# Reading a minibinder's interface with pyrimidine 5'-nucleotidase

A phenylalanine on a strand of the target, pyrimidine 5'-nucleotidase from Brevundimonas, lies where two parts of a 72-residue minibinder meet. The binder's second helix rests against it, while the binder's strand pairs with the neighboring backbone. All structures and outcomes here are computed, and none has been checked by experiment.

Target sequence: MSVELHRARVWIFDMDDTLYPREQGVMRLVQERINTFMMAAVGLPQDEALVLQKQFLNEHGTTLAGLMANYAVDPEAFLHEVHDVPLDSLEPNPDLDAALRRLPGRRFVLTNGARYHAARVLDRIGITGAFEGVFAIEDMDLVPKPAPATFRRFLAAHAIEAEGAVFFEDTPRNL

Starting binder: SRREVFDALRARLRAAFGDAMSDETIDDVAEVLLVLFVDNFPKFGPSDSPEEAVEEFPRQLRIRLLDDLLRQ

Structure prediction before any mutation:
């Protein structure tokens, strides 16, 4: 009985806090925009809006899902507004572009962020050309990682077999 | 040194993924990790302690075979 070896040929990267360091603060800026959007959408001051956002995360899995379930929120407006943050902290990383291109086979970004955000981040770092495609929250039909259906949708959309796919993401952190 | 961190990353990747990745592919993945962490995290820079650098990578980045992830 033979064993197939060295099957890794598809390289899939989370983007935020993975392709650039968390310490650059991009996701902190996004979270601040989410808080601002929440306050306006629900009509509550900051402390109460933060409590409600936590409740939405627990009950619906995302802030956006909670907003859509309880308020008349346009998801495209939400995604654009919360990701419209300055990227000045990010710098071009040509060494990363070169390193990524050495990986044999196909490369993808799989992000819970908006497509607009992903395009801006990858362009700012200068690594857009290293990837065959970007699968963003809009491509996930707004159902984010780590839902297994989201990964299966991604694999199907790009004709990828899970057996040969390697996924890079930031390590989860507790509060 | 950068080379010492690279060699330690290779060893960790070989232990975890040697059946899925050739030695050449492991080198390429190790270089991606090195660029992500050494160049972007100064506390991992040209440190005299490659053991600390290698232990910190799993605290910041997780690498998983997607087949294993979906089997759960």
């Amino acid at each position: 009985m033979s064993v197939e070896l060295h099957r890794a040929r598809v390289w899939i990267f989370d983007m935020d806090d993975t392709l650039y360091p968390r310490e650059q603060g991009v996701m902190r800026l996004v979270q601040e925009r989410i808080n601002t959007f929440m306050m306006a959408a629900v009509g509550l001051p900051q402390d109460e809006a933060l409590v409600l956002q936590k409740q939405f995360l627990n009950e619906h899995g995302t802030t956006l899902a909670g907003l859509m379930a309880n308020y008349a929120v346009d998801p495209e407006a939400f995604l654009h507004e919360v990701h419209d943050v300055p990227l000045d902290s990010l710098e071009p990383n040509p060494d990363l572009d070169a390193a990524l291109r050495r990986l044999p086979g196909r490369r993808f970004v799989l992000t819970n962020g908006a497509r607009y955000h992903a395009a801006r981040v990858l362009d700012r770092i200068g690594i857009t050309g290293a990837f065959e495609g970007v699968f963003a929250i809009e491509d996930m039909d707004l159902v984010p990682k780590p839902a297994p259906a989201t990964f299966r949708r991604f694999l199907a959309a790009h004709a990828i077999e899970a057996e040969g796919a390697v996924f890079f993401e930031d390590t989860p952190r507790n509060l | 040194s950068r080379r010492e961190v690279f060699d330690a990353l290779r060893a960790r990747l070989r232990a975890a993924f040697g059946d899925a990745m050739s030695d050449e592919t492991i080198d390429d993945v190790a270089e991606v990790l090195l660029v992500l962490f050494v160049d972007n995290f100064p506390k991992f820079g040209p440190s005299d302690s490659p053991e600390e650098a290698v232990e910190e990578f799993p605290r910041q980045l997780r690498i998983r075979l997607l087949d294993d992830l979906l089997r759960q």

Each design makes substitutions in the incumbent, the best binder so far.

## 1. Asp39→Arg, Gln60→Arg and Arg62→Gly

Against the starting binder, Asp39→Arg, Gln60→Arg and Arg62→Gly together are predicted to be equivalent. On helix 2, Arg39 turns a like-charge approach to the target's Asp95 into a salt bridge. On helix 3, Arg60 pairs with target Glu23 but sits near target Arg22. In the strand, Gly62 keeps the backbone hydrogen bond to target Glu169 and loses the salt bridge. Gains and losses may cancel, and the incumbent stays.

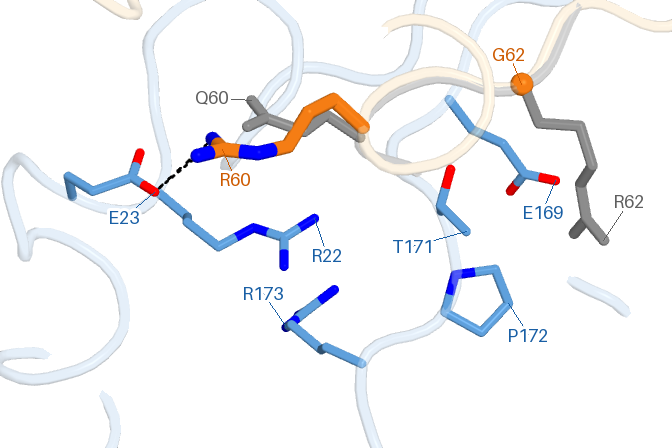
Arg62→Gly and Gln60→Arg near target Arg22, Glu23 and Glu169, with old side chains gray, new ones orange and target residues blue. Only one of the repeated predictions is pictured each time, with dashes for its possible hydrogen bonds; some don't hold up in repeat predictions, and the text doesn't count them.

## 2. Arg64→Tyr

Arg64→Tyr leaves the binder likely on par with the incumbent and is not kept. This strand position retains its backbone bond to target Phe167, while the new ring lies against Phe167 and hydrogen-bonds to target Glu169. The binder's Arg62 loses its salt bridge to that glutamate, perhaps offsetting the gain.

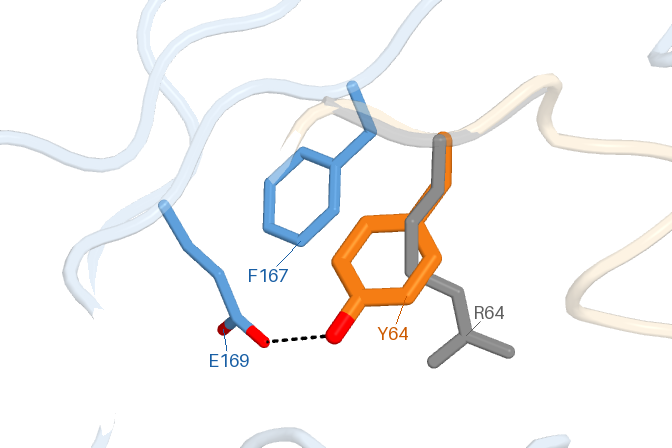
Arg64→Tyr beside target Phe167 and Glu169.

## 3. Val35→Ala

Val35→Ala, compared with the incumbent, produces equivalent predicted binding. Alanine still reaches target Asp95 and Leu96 from helix 2, and its backbone bonds to target Asn93. Valine's extra bulk seems dispensable, though it stays.

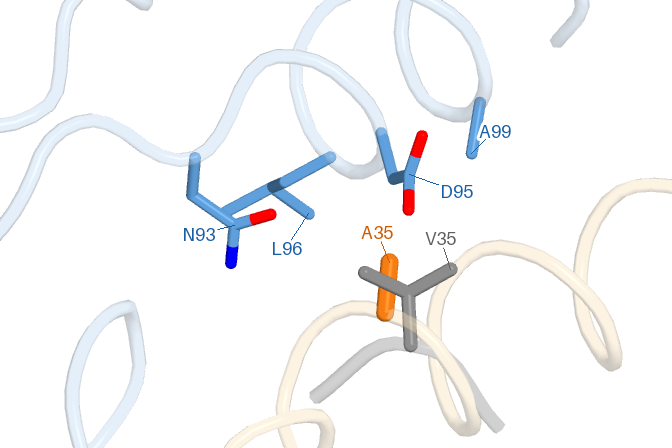
Val35→Ala near target Asn93, Asp95 and Leu96.

## 4. Met21→His

On this prediction, Met21→His would make binding weaker. From the loop before helix 2, methionine touches target Trp11 and Val166, whereas histidine reaches only Trp11. The binder's nearby backbone bonds to target His6, Arg7 and Ala8 also disappear. A flexible, nonpolar side chain probably seats this segment better than a polar ring.

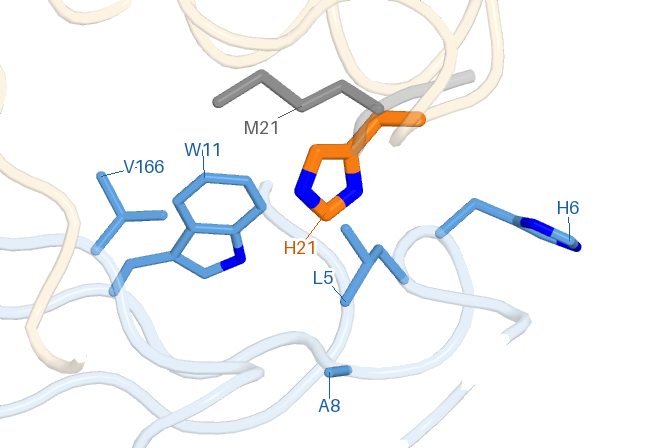
Met21→His among target His6, Ala8, Trp11 and Val166.

## 5. Ala20→Ser, Phe41→Leu and Leu70→Ala

Bearing Ala20→Ser, Phe41→Leu and Leu70→Ala, the binder is expected to bind less strongly. Ser20, ending helix 1, loses a backbone bond to target Arg7, and loop residue Leu41 lets go of target Pro21. On helix 4, Ala70 trades nonpolar contact with target Pro148 and Phe151 for a backbone bond to target Arg152. Any of these losses could contribute.

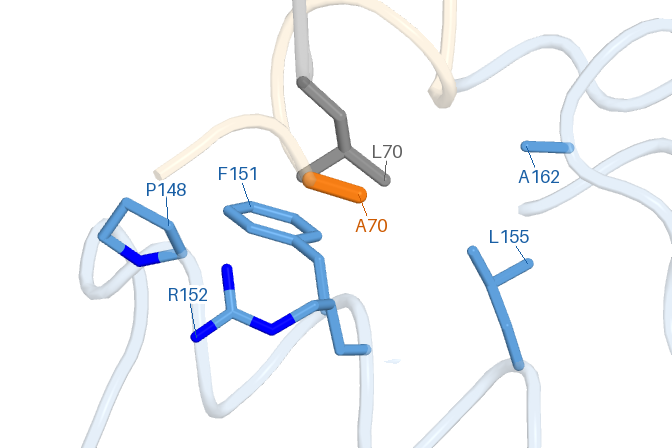
Leu70→Ala near target Pro148, Phe151 and Arg152.

## 6. Asp39→Arg

Carrying Asp39→Arg, the binder is predicted to be no different from the incumbent, which stays. Where aspartate sits near the target's acidic Asp95, arginine forms a salt bridge with target Glu91 and hydrogen bonds to Asn93 and the Pro92 backbone in the same loop. The binder's Phe41 loses target Pro21, a possible counterweight.

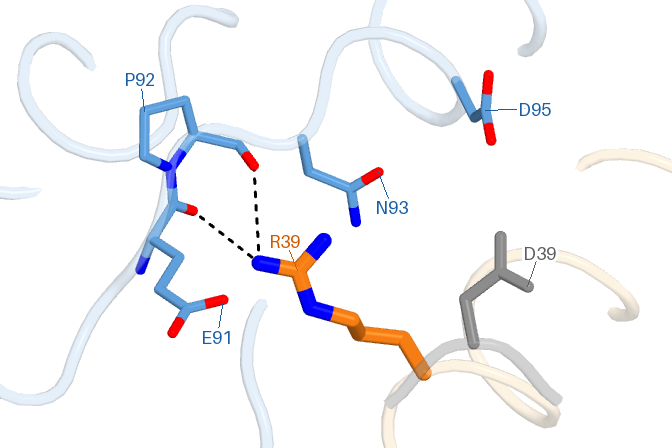
Asp39→Arg beside target Glu91, Pro92, Asn93 and Asp95.

## 7. Leu36→Gln

Against the incumbent, Leu36→Gln is predicted to be far worse. Both side chains reach from helix 2 to target Leu19 and Leu96, and glutamine even adds a hydrogen bond to the backbone of target Thr18. That bond probably cannot repay the cost of stripping water from an amide and placing it between leucines.

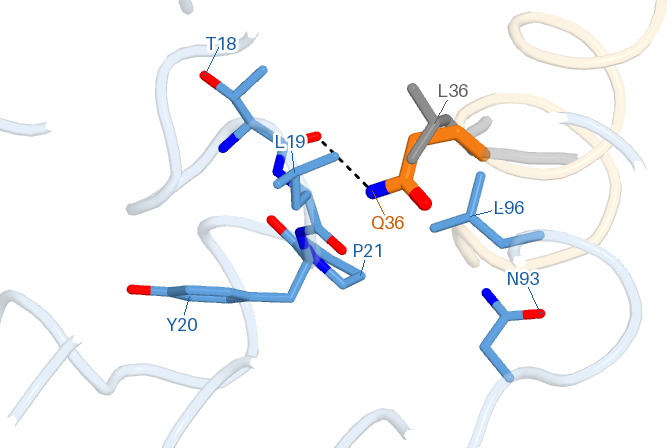
Leu36→Gln among target Thr18, Leu19 and Leu96.

## 8. Arg59→Lys, Ile63→Val and Leu65→Gly

Arg59→Lys, Ile63→Val and Leu65→Gly give what is predicted to be a poorer binder. Lys59, on helix 3, makes a backbone bond to target Thr171 as the binder's Pro58 loses one. In the strand, Val63 still meets target Phe168, and Gly65 only grazes target Ala165. Thinner packing or a floppier strand could be responsible, but the effects cannot be separated.

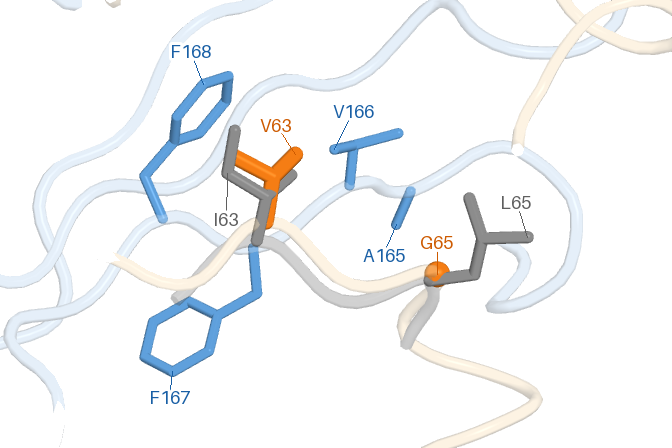
Ile63→Val and Leu65→Gly along target Ala165 through Phe168.

## 9. Glu31→Asp

Glu31→Asp, compared with the incumbent, produces equivalent modelled binding and is not kept. Glutamate on helix 2 merely brushes target Ala99, while aspartate forms a salt bridge with target Arg102. Competition from water may leave that pairing worth little.

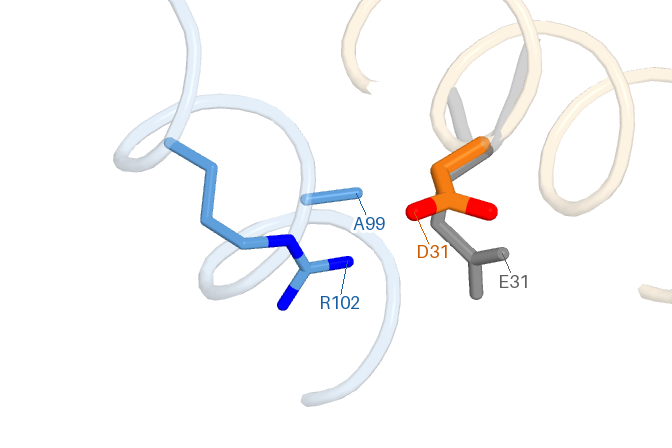
Glu31→Asp near target Ala99 and Arg102.

## 10. Ile63→Leu

On this prediction, Ile63→Leu would weaken binding. Leucine keeps contact with target Phe168 and adds target Val166, so the contacts do not explain the result. One possibility is that isoleucine's β-branched shape better supports the binder's strand.

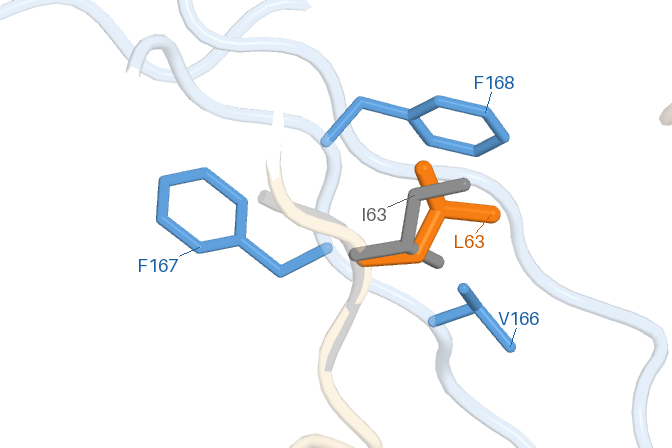
Ile63→Leu beside target Val166, Phe167 and Phe168.

## 11. Val35→Ile, Leu36→Phe and Arg62→Trp

Bearing Val35→Ile, Leu36→Phe and Arg62→Trp, the binder is predicted to bind far less strongly. It cannot be placed reliably on the target, so there are no new contacts to read. All three add bulk, two where helix 2 meets target Leu96 and one where the strand meets target Glu169. Crowding is plausible, but no single substitution can be blamed.

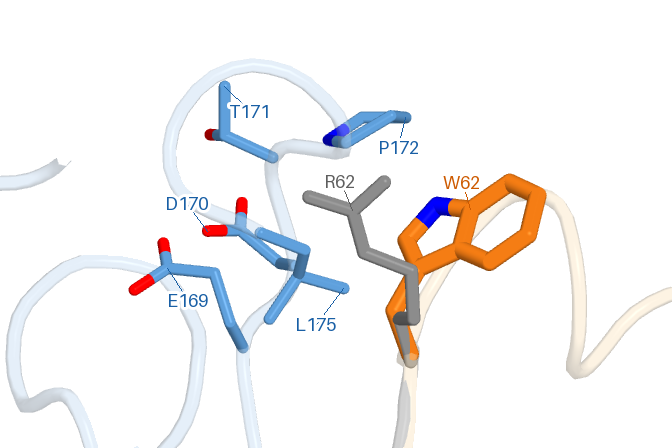
Arg62→Trp with target Glu169, Thr171 and Pro172.

## 12. Asn40→Tyr, Gln60→Arg and Arg64→Tyr

Carrying Asn40→Tyr, Gln60→Arg and Arg64→Tyr, the binder is predicted to be stronger and becomes the incumbent. At the end of helix 2, Tyr40 offers target Pro21 an aromatic ring in place of a small amide. Arg60 again pairs with target Glu23, and Tyr64 lies against target Phe167 and Glu169 as the binder's Arg62 loses its salt bridge. Broader ring contacts may help, but Tyr64 alone was neutral and neither partner is tested alone, so credit belongs to the set.

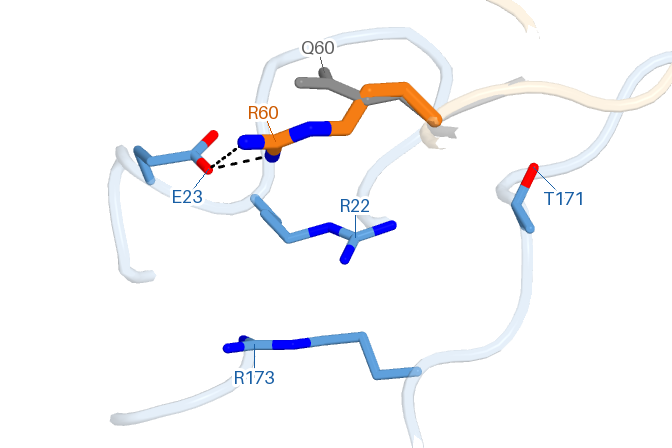
Gln60→Arg near target Arg22, Glu23 and Thr171.

## 13. Asp39→Arg

Against the new incumbent, Asp39→Arg is predicted to be better, and it is carried forward. Here aspartate has no stable partner, whereas arginine lies along target Pro21 and Asn93 and hydrogen-bonds to Asn93 and the backbone of target Pro92. Farther along helix 2, Val29, Val32 and Leu33 gain contact with target Leu103, Phe13 and Phe168, respectively. The same substitution was neutral in design 6, so its value seems to depend on the surrounding sequence, perhaps the adjacent Tyr40.

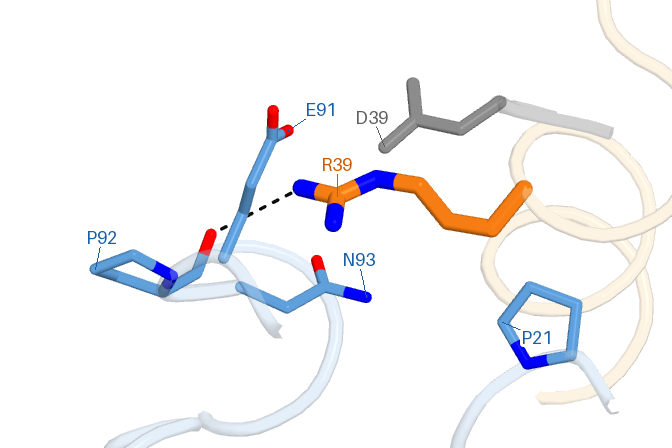
Asp39→Arg among target Pro21, Glu91, Pro92 and Asn93.

## 14. Leu61→Phe, Tyr64→Asp and Leu70→Met

Leu61→Phe, Tyr64→Asp and Leu70→Met are expected to give a poorer binder than the incumbent. In the strand, Phe61 leaves target Phe168 and Glu169 for target Thr18. Asp64 gives up the ring contact with target Phe167 and brings a negative charge near Glu169. Met70 keeps target Phe151 and trades target Pro148 for Arg152 and Leu155. The strand changes look costlier, though this design cannot isolate them.

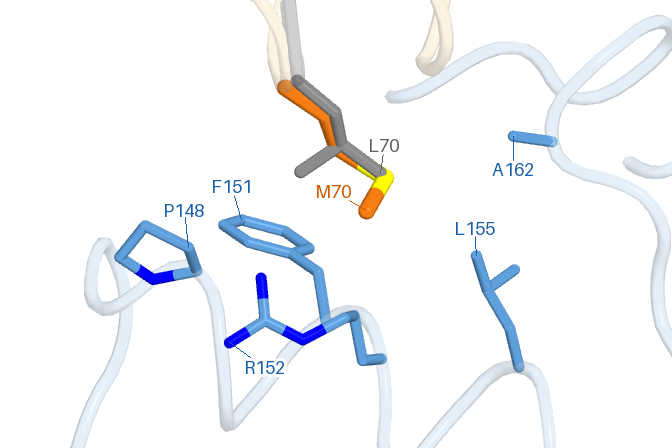
Leu70→Met near target Pro148, Phe151, Arg152 and Leu155.

## 15. Leu61→Tyr

Leu61→Tyr, compared with the incumbent, produces looser predicted binding. Like phenylalanine, tyrosine touches target Thr18 and makes a backbone bond to target Thr171 while abandoning target Phe168 and Glu169. Helix 2 also loses contacts with target Phe13, Pro21 and Leu103. An aromatic ring apparently fits poorly where leucine sits.

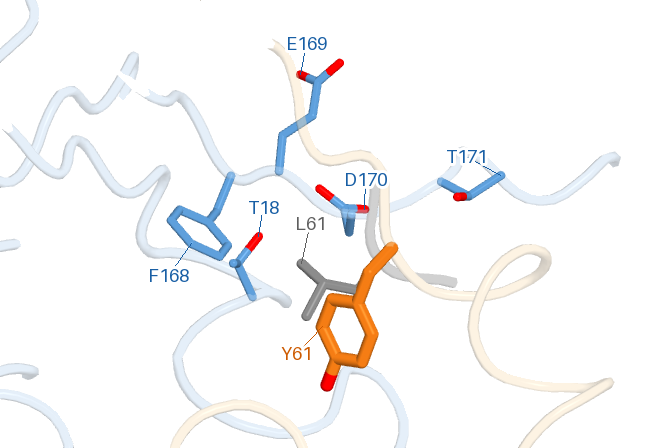
Leu61→Tyr among target Thr18, Phe168, Glu169 and Thr171.

## What the target wants

The best binder is design 13, which carries Asp39→Arg, Asn40→Tyr, Gln60→Arg and Arg64→Tyr. It is predicted to bind better than the start, with a confidently modelled interface.

Final binder: SRREVFDALRARLRAAFGDAMSDETIDDVAEVLLVLFVRYFPKFGPSDSPEEAVEEFPRRLRIYLLDDLLRQ

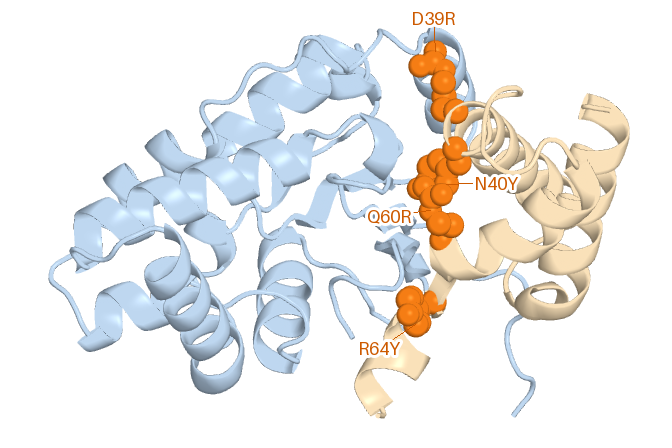
The final complex, with the target pale blue, the binder pale orange and side chains that differ from the start as orange spheres.

The predictions favor a nonpolar core framed by backbone hydrogen bonds. In the binder, that means Leu36 against target Leu19 and Leu96, Met21 against target Trp11 and Val166, and Leu61 and Ile63 against target Phe168. Binder positions 62 and 64 pair with the target's strand, while the leucines of helix 4 cover target Phe151.

Around that core, the predictions favor a combination: binder Tyr40 on target Pro21, Tyr64 on target Phe167 and Arg60 facing target Glu23. With those present, they also favor Arg39 reaching target Pro92 and Asn93.

They argue against polar replacements at binder position 21 and especially 36, aromatic rings at 61, leucine at 63, and enlarging 35, 36 and 62 together. An added salt bridge alone brings no predicted gain, so preserving the nonpolar fit comes first.